The starting design is an antibody Fv, with heavy (HC) and light (LC) variable domains, set against a cupin type-2 domain-containing protein from Anaerolineae.

Target sequence: MKESEVMIKTETVRVRIMSLEPRETADWHYHTEVTDDIFCLTGTIMVRMKEPDEAVELTPGKRCRIKPRRTHQLENPDEETATYLLIQGVGKYDFNVAGI

Starting design: VH: QVQLTESGPGLVAPSQSLSITCTVSGFKLTNSVSHWVRQPPGKGLEWLVVIDFYGDESYNSALKSRLSISKDNSKSQVFLKMNSLQTDDTAMYYCARFNGQAYWGQGTTLTVSS VL: DIELTQSPATLSVTPGDSVSLSCRASQSIENNLHWYQQKSHESPRLLIKYVSTSASGIPSRFSGSGSGTDFTLSINSVETEDFGMYFCQQNRDQPLTFGGGTKLEIK

All structures and binding outcomes here are computed, not measured. Numbering runs sequentially along each chain and follows no antibody scheme. Binder residues are marked HC or LC, and unmarked residues belong to the target.

In CDR-H2, HC Phe53 and HC Tyr54 lie against a patch that includes Met1 and Phe95, while HC Asp56 faces a basic cluster. Residues from both chains gather around the target's C-terminal stretch, Phe95 to Ile100, and CDR-L3 reaches Tyr30 and Arg69.

## HC position 56

What does leucine in place of HC Asp56 do? The aspartate forms salt bridges with Lys9, Arg14 and Arg16 and rests against Tyr93.

The variant ranks worse than the starting design and is dropped. No reliable pose emerges, but leucine cannot form salt bridges, and losing the charge match is the likely cost.

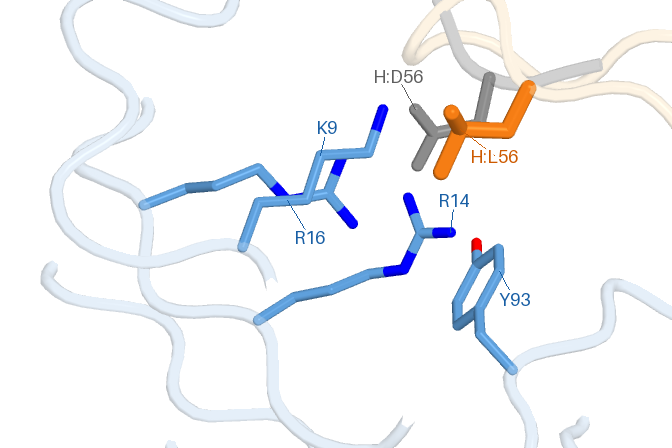
Leucine (orange) in place of HC Asp56 (gray), with target residues Lys9, Arg14, Arg16 and Tyr93 in blue. The close-ups each come from a single predicted structure, whose polar contacts are dashed; only those that persist from model to model count as bonds in the text.

## HC position 54

How does isoleucine in place of HC Tyr54 fare? The tyrosine touches Met1, Arg16, Met18, Leu86 and Phe95.

Predicted affinity decreases, so the starting design stays. The variant cannot be placed with confidence; a shorter, branched side chain may cover this broad, mostly nonpolar patch less well than a ring.

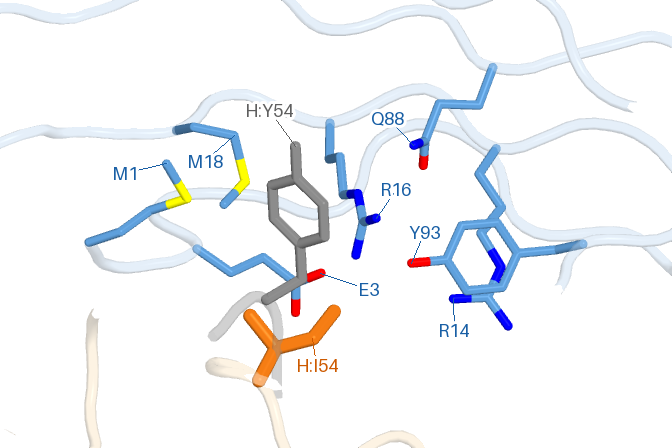
Isoleucine in place of HC Tyr54, with target residues including Met1, Arg16 and Met18.

## HC position 101

HC Gln101 only grazes Ile100. What happens with glycine in its place?

The modelled interaction gets stronger, making this the best design so far. The glycine hardly touches Gly99 and Ile100, but HC Asn31 gains contact with Thr25 and a backbone hydrogen bond with Asp27, and LC Lys49 bonds to the Ile100 backbone. HC Val33 loses contact with Val97, as does LC Leu46 with Ile100. Removing the side chain may let the surrounding loops settle differently.

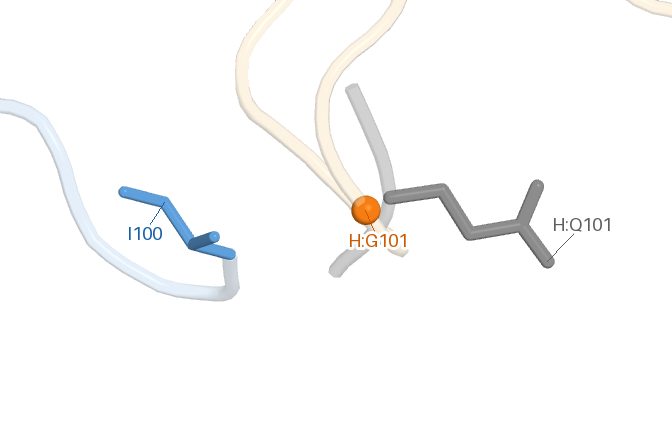
Glycine in place of HC Gln101, with target Ile100.

## HC positions 30 and 100

What follows from methionine in place of HC Thr30 and isoleucine in place of HC Gly100? The threonine hydrogen-bonds to Glu24 and, backbone to backbone, to Met1. The glycine has a similar backbone bond with Gly99.

The pair ranks far worse and is discarded. Methionine keeps the Met1 bond and leans on that residue but loses Glu24, while isoleucine makes no lasting contact. New hydrogen bonds from HC Asn31 and HC Asn99 do not compensate. CDR-H3 may need glycine's flexibility, though either substitution could be responsible.

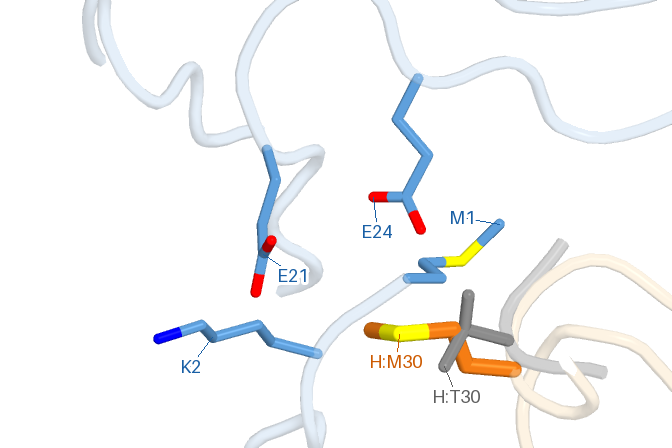
Methionine in place of HC Thr30, with target Met1, Lys2, Glu21 and Glu24.

## LC positions 29 and 92

What about valine in place of LC Ile29 and histidine in place of LC Arg92? The isoleucine has no stable target contact. The arginine bonds to Tyr30 through its backbone and lies against Arg69, another positive residue.

This variant comes out ahead in the prediction, and both substitutions are kept. Histidine retains the Tyr30 bond and now hydrogen-bonds to Arg69, while valine stays off the target. Relief of charge repulsion is a plausible reason, although neither change is tested alone.

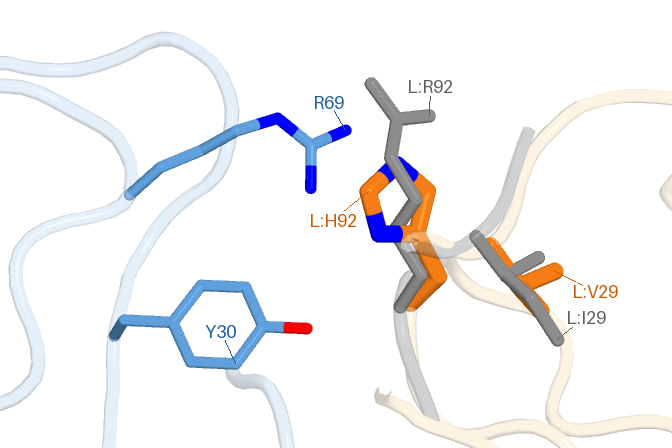
Histidine in place of LC Arg92 and valine in place of LC Ile29, with target Tyr30 and Arg69.

## LC position 34

LC His34 sits against Ile100. How does tyrosine in its place compare?

The calculation disfavors it, and histidine stays. Tyrosine still touches Ile100, but LC Tyr50 loses its bond to the Ile100 backbone and LC Leu96 loses contact with Val97. The larger ring may crowd the target's tail.

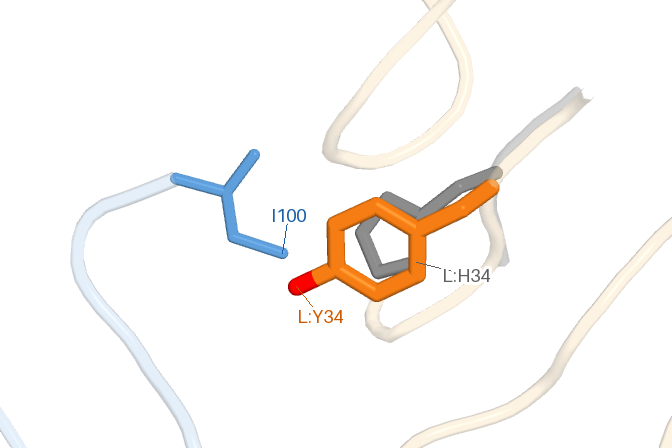
Tyrosine in place of LC His34, with target Ile100.

## HC position 30

What is the effect of serine in place of HC Thr30, whose backbone hydrogen-bonds to that of Met1?

The ranking is essentially unchanged, so the best design so far keeps threonine. Serine makes the same backbone bond, suggesting that threonine's methyl group matters little.

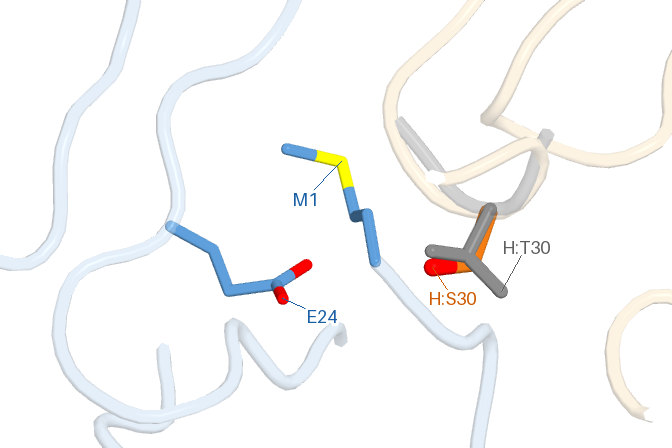
Serine in place of HC Thr30, with target Met1 and Glu24.

## LC positions 93 and 94

How does the design respond to serine in place of both LC Asp93 and LC Gln94? The aspartate forms a salt bridge with Arg69. The glutamine bonds to the Phe95 backbone and, through its own backbone, to Asn96.

The modelled interaction gets weaker, and the variant is set aside. LC Ser93 only brushes the target, and LC Ser94 keeps just the Asn96 bond. The missing salt bridge is a likely cause, but the lost Phe95 bond may contribute.

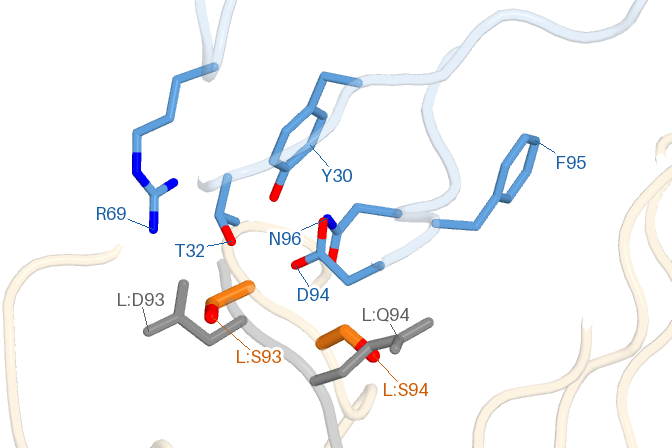
Serines in place of LC Asp93 and LC Gln94, with target residues including Arg69, Phe95 and Asn96.

## HC positions 31 and 99

What comes of serine in place of HC Asn31 and glutamine in place of HC Asn99? HC Asn31 lies along Glu24, Thr25 and Ala26 and shares a backbone bond with Asp27. HC Asn99 touches Asp27 and bonds to the backbones of Trp28 and Ala98.

Predicted affinity increases, and both carry forward. Serine adds hydrogen bonds to Glu24 and the Thr25 backbone. Glutamine keeps the old contacts and also packs against Trp28 and Gly99. Either closer fit could explain the gain.

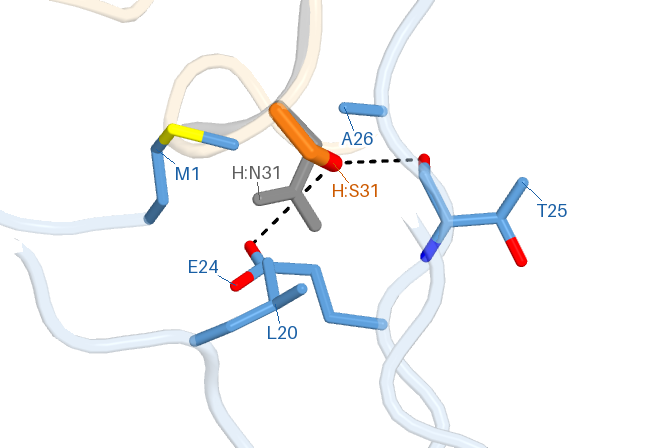
Serine in place of HC Asn31, with target residues including Glu24, Thr25 and Ala26.

## LC position 50

LC Tyr50 rests on Ile100 and hydrogen-bonds to the backbones of Gly99 and Ile100. What does phenylalanine in its place do?

It comes out behind in the prediction, so tyrosine remains. The ring still meets Ile100, but the hydroxyl's bonds are gone, as is the bond from HC Gln99 to Ala98. Extra packing around Val97 and Ile100 apparently cannot replace these polar contacts.

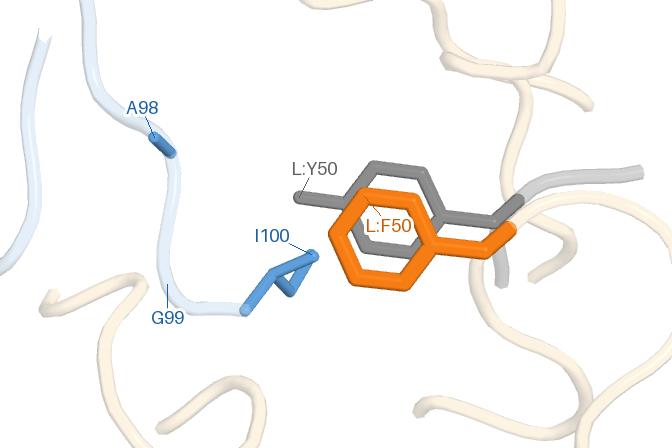
Phenylalanine in place of LC Tyr50, with target Ala98, Gly99 and Ile100.

## HC position 52

How does asparagine in place of HC Asp52 rank? The aspartate hydrogen-bonds to Tyr93 and touches Phe95.

It ranks better and joins the best design so far. Asparagine makes the same contacts, while HC Asp56 gains a bond to Tyr93, loses its Lys9 salt bridge and sits near the like-charged Glu3. These mixed changes do not clearly explain the gain.

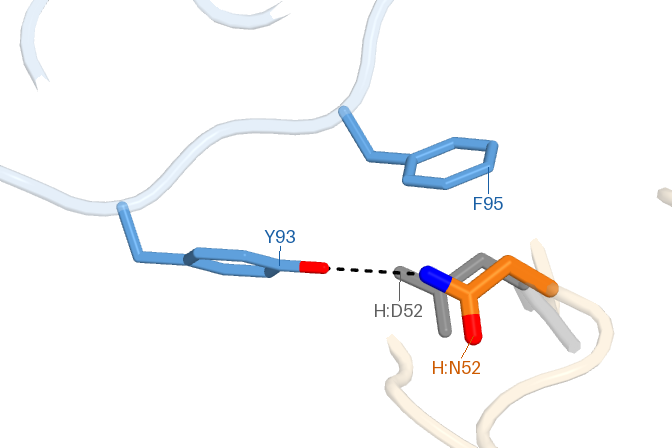
Asparagine in place of HC Asp52, with target Tyr93 and Phe95.

## HC positions 33 and 101, LC position 96

What happens with glutamate in place of HC Val33, serine in place of HC Gly101 and phenylalanine in place of LC Leu96? The valine touches Asp27 and Phe95, and its backbone bonds to Asp27. The glycine skims Gly99 and Ile100, and the leucine contacts Val97.

The calculation strongly disfavors the combination, and none of it is kept. Glutamate touches Phe95 and Val97 but loses Asp27, serine grazes Ile100, and phenylalanine still meets Val97. HC Ser31 also loses contacts with Glu24, Thr25 and Asp27. The new negative charge may repel that acidic loop, though its effect is not isolated.

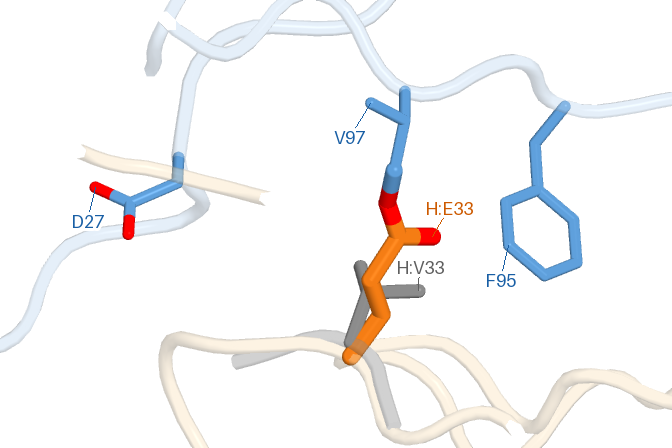
Glutamate in place of HC Val33, with target Asp27, Phe95 and Val97.

## HC position 97 and LC position 92

What do serine in place of HC Arg97 and asparagine in place of LC His92 do together? The arginine forms a salt bridge with Asp27, and the histidine hydrogen-bonds to Tyr30 and Arg69.

Predicted affinity decreases sharply, and both are rejected. There is no dependable pose to inspect. Losing the Asp27 salt bridge is a reasonable suspect, but the LC change may also matter.

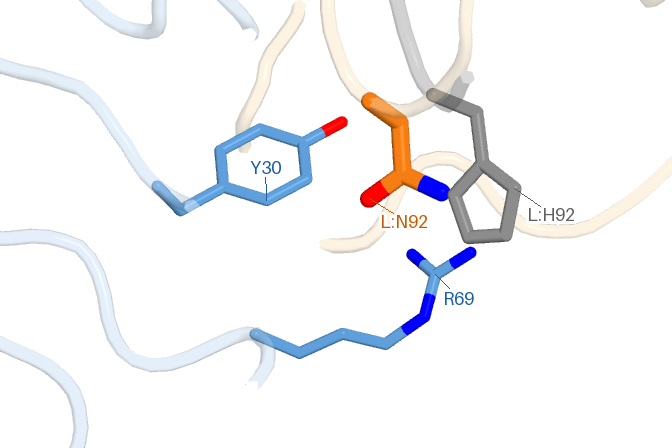
Asparagine in place of LC His92, with target Tyr30 and Arg69.

## HC positions 30 and 31, LC position 94

How does a variant fare with serine in place of HC Thr30, glycine in place of HC Ser31 and serine in place of LC Gln94? The threonine bonds to Met1 and Glu24. HC Ser31 touches Glu24 and bonds to Thr25 and Asp27, and the glutamine bonds to Phe95 and Asn96.

The calculation favors it, and all three are adopted. HC Ser30 keeps threonine's bonds. HC Gly31 gives up Thr25 but bonds to Glu24 and Asp27 through its backbone. LC Ser94 keeps glutamine's bonds and adds a side-chain bond to Asn96. Small residues may fit these loops closely, but no single one can be credited.

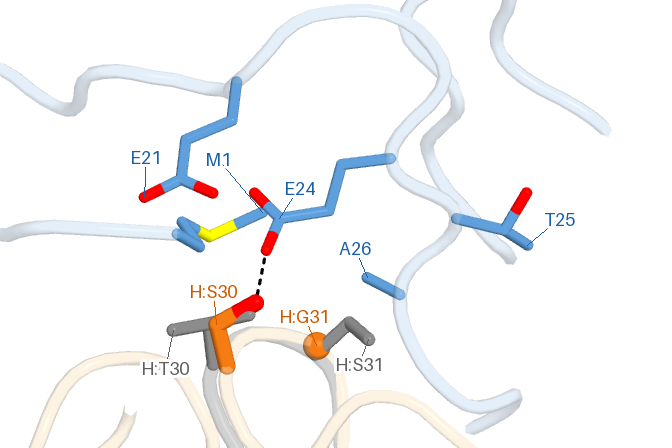
Glycine in place of HC Ser31 and serine in place of HC Thr30, with target residues including Met1, Glu24 and Thr25.

## HC position 52 again

HC Asn52 hydrogen-bonds to Tyr93 and lies against Phe95. What does leucine in its place bring?

The modelled interaction gets much weaker, so asparagine stays. Leucine touches Phe95 but cannot make the Tyr93 bond. HC Tyr54 now bonds to Tyr93 and leaves Leu86 and Phe95, and HC Gly31 loses its Glu24 bond. A polar side chain here seems to help keep CDR-H2 seated.

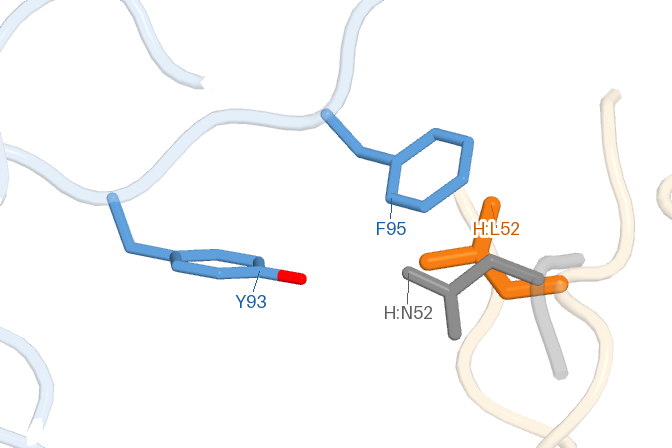
Leucine in place of HC Asn52, with target Tyr93 and Phe95.

## HC position 53

What changes with leucine in place of HC Phe53, which contacts Met1, Ala26, Asp27, His29 and Phe95?

The variant ranks worse and is not kept. Leucine reaches the same residues, while some hydrogen bonds rearrange elsewhere. The contacts offer no clear explanation, though a flat ring may fill the space more fully.

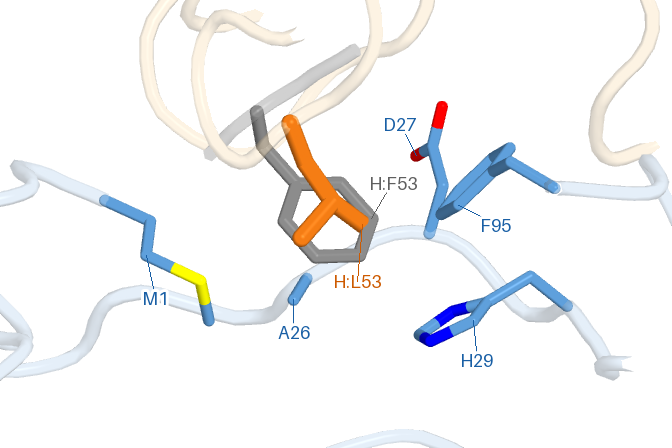
Leucine in place of HC Phe53, with target Met1, Ala26, Asp27, His29 and Phe95.

## HC positions 54 and 97

What results from phenylalanine in place of HC Tyr54 and serine in place of HC Arg97? The tyrosine covers Met1, Arg16, Met18, Leu86 and Phe95, and the arginine pairs with Asp27.

This variant comes out far behind in the prediction and is dropped, with no trustworthy pose. Both variants lacking HC Arg97 fall steeply, which points to its salt bridge, although each carries another substitution.

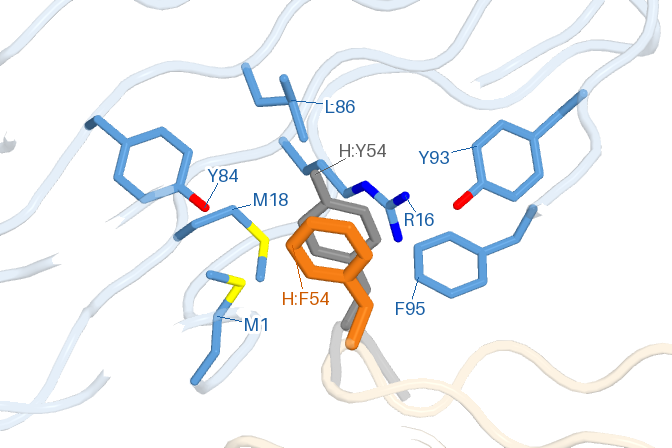
Phenylalanine in place of HC Tyr54, with target residues including Met1, Arg16, Met18, Leu86 and Phe95.

## The best design and what the predictions favor

The overall best design ranks far better than the start and has a confidently predicted interface. It carries HC Ser30, HC Gly31, HC Asn52, HC Gln99, HC Gly101, LC Val29, LC His92 and LC Ser94.

Final design: VH: QVQLTESGPGLVAPSQSLSITCTVSGFKLSGSVSHWVRQPPGKGLEWLVVINFYGDESYNSALKSRLSISKDNSKSQVFLKMNSLQTDDTAMYYCARFQGGAYWGQGTTLTVSS VL: DIELTQSPATLSVTPGDSVSLSCRASQSVENNLHWYQQKSHESPRLLIKYVSTSASGIPSRFSGSGSGTDFTLSINSVETEDFGMYFCQQNHDSPLTFGGGTKLEIK

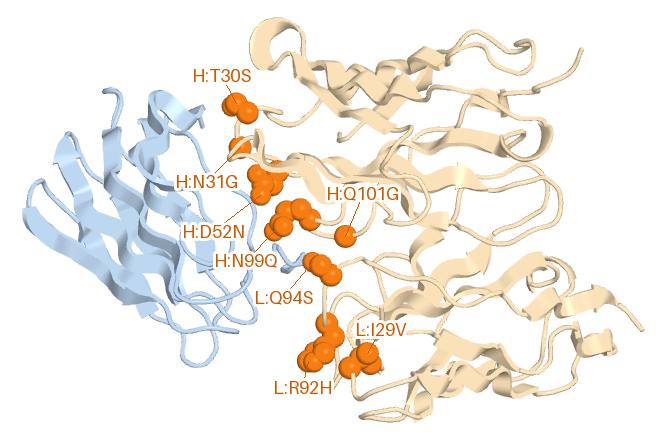
The whole final complex, with the target pale blue, the binder pale orange and side chains that differ from the start as orange spheres.

The predictions favor matched charges: HC Asp56 facing Arg14 and Arg16, HC Arg97 facing Asp27, and LC Asp93 facing Arg69, with histidine beside it at LC 92. Of these positions, only HC 56 is tested alone. They also favor aromatic rings at HC 53 and HC 54 over the patch around Met1 and Phe95, with a neutral hydrogen-bonding residue at HC 52 for Tyr93.

Around the target's tail, the calculation prefers the hydroxyl of LC Tyr50, histidine at LC 34 and glycine at HC 101. Combined substitutions also suggest glycine at HC 100, glutamine at HC 99, and small residues at HC 30, HC 31 and LC 94.

The predictions argue against removing the charged partners, trading the CDR-H2 rings for aliphatic side chains, and putting nonpolar residues at HC 52 or LC 50. They also disfavor extra bulk at LC 34 and, less certainly, an acid at HC 33 next to the target's Asp27.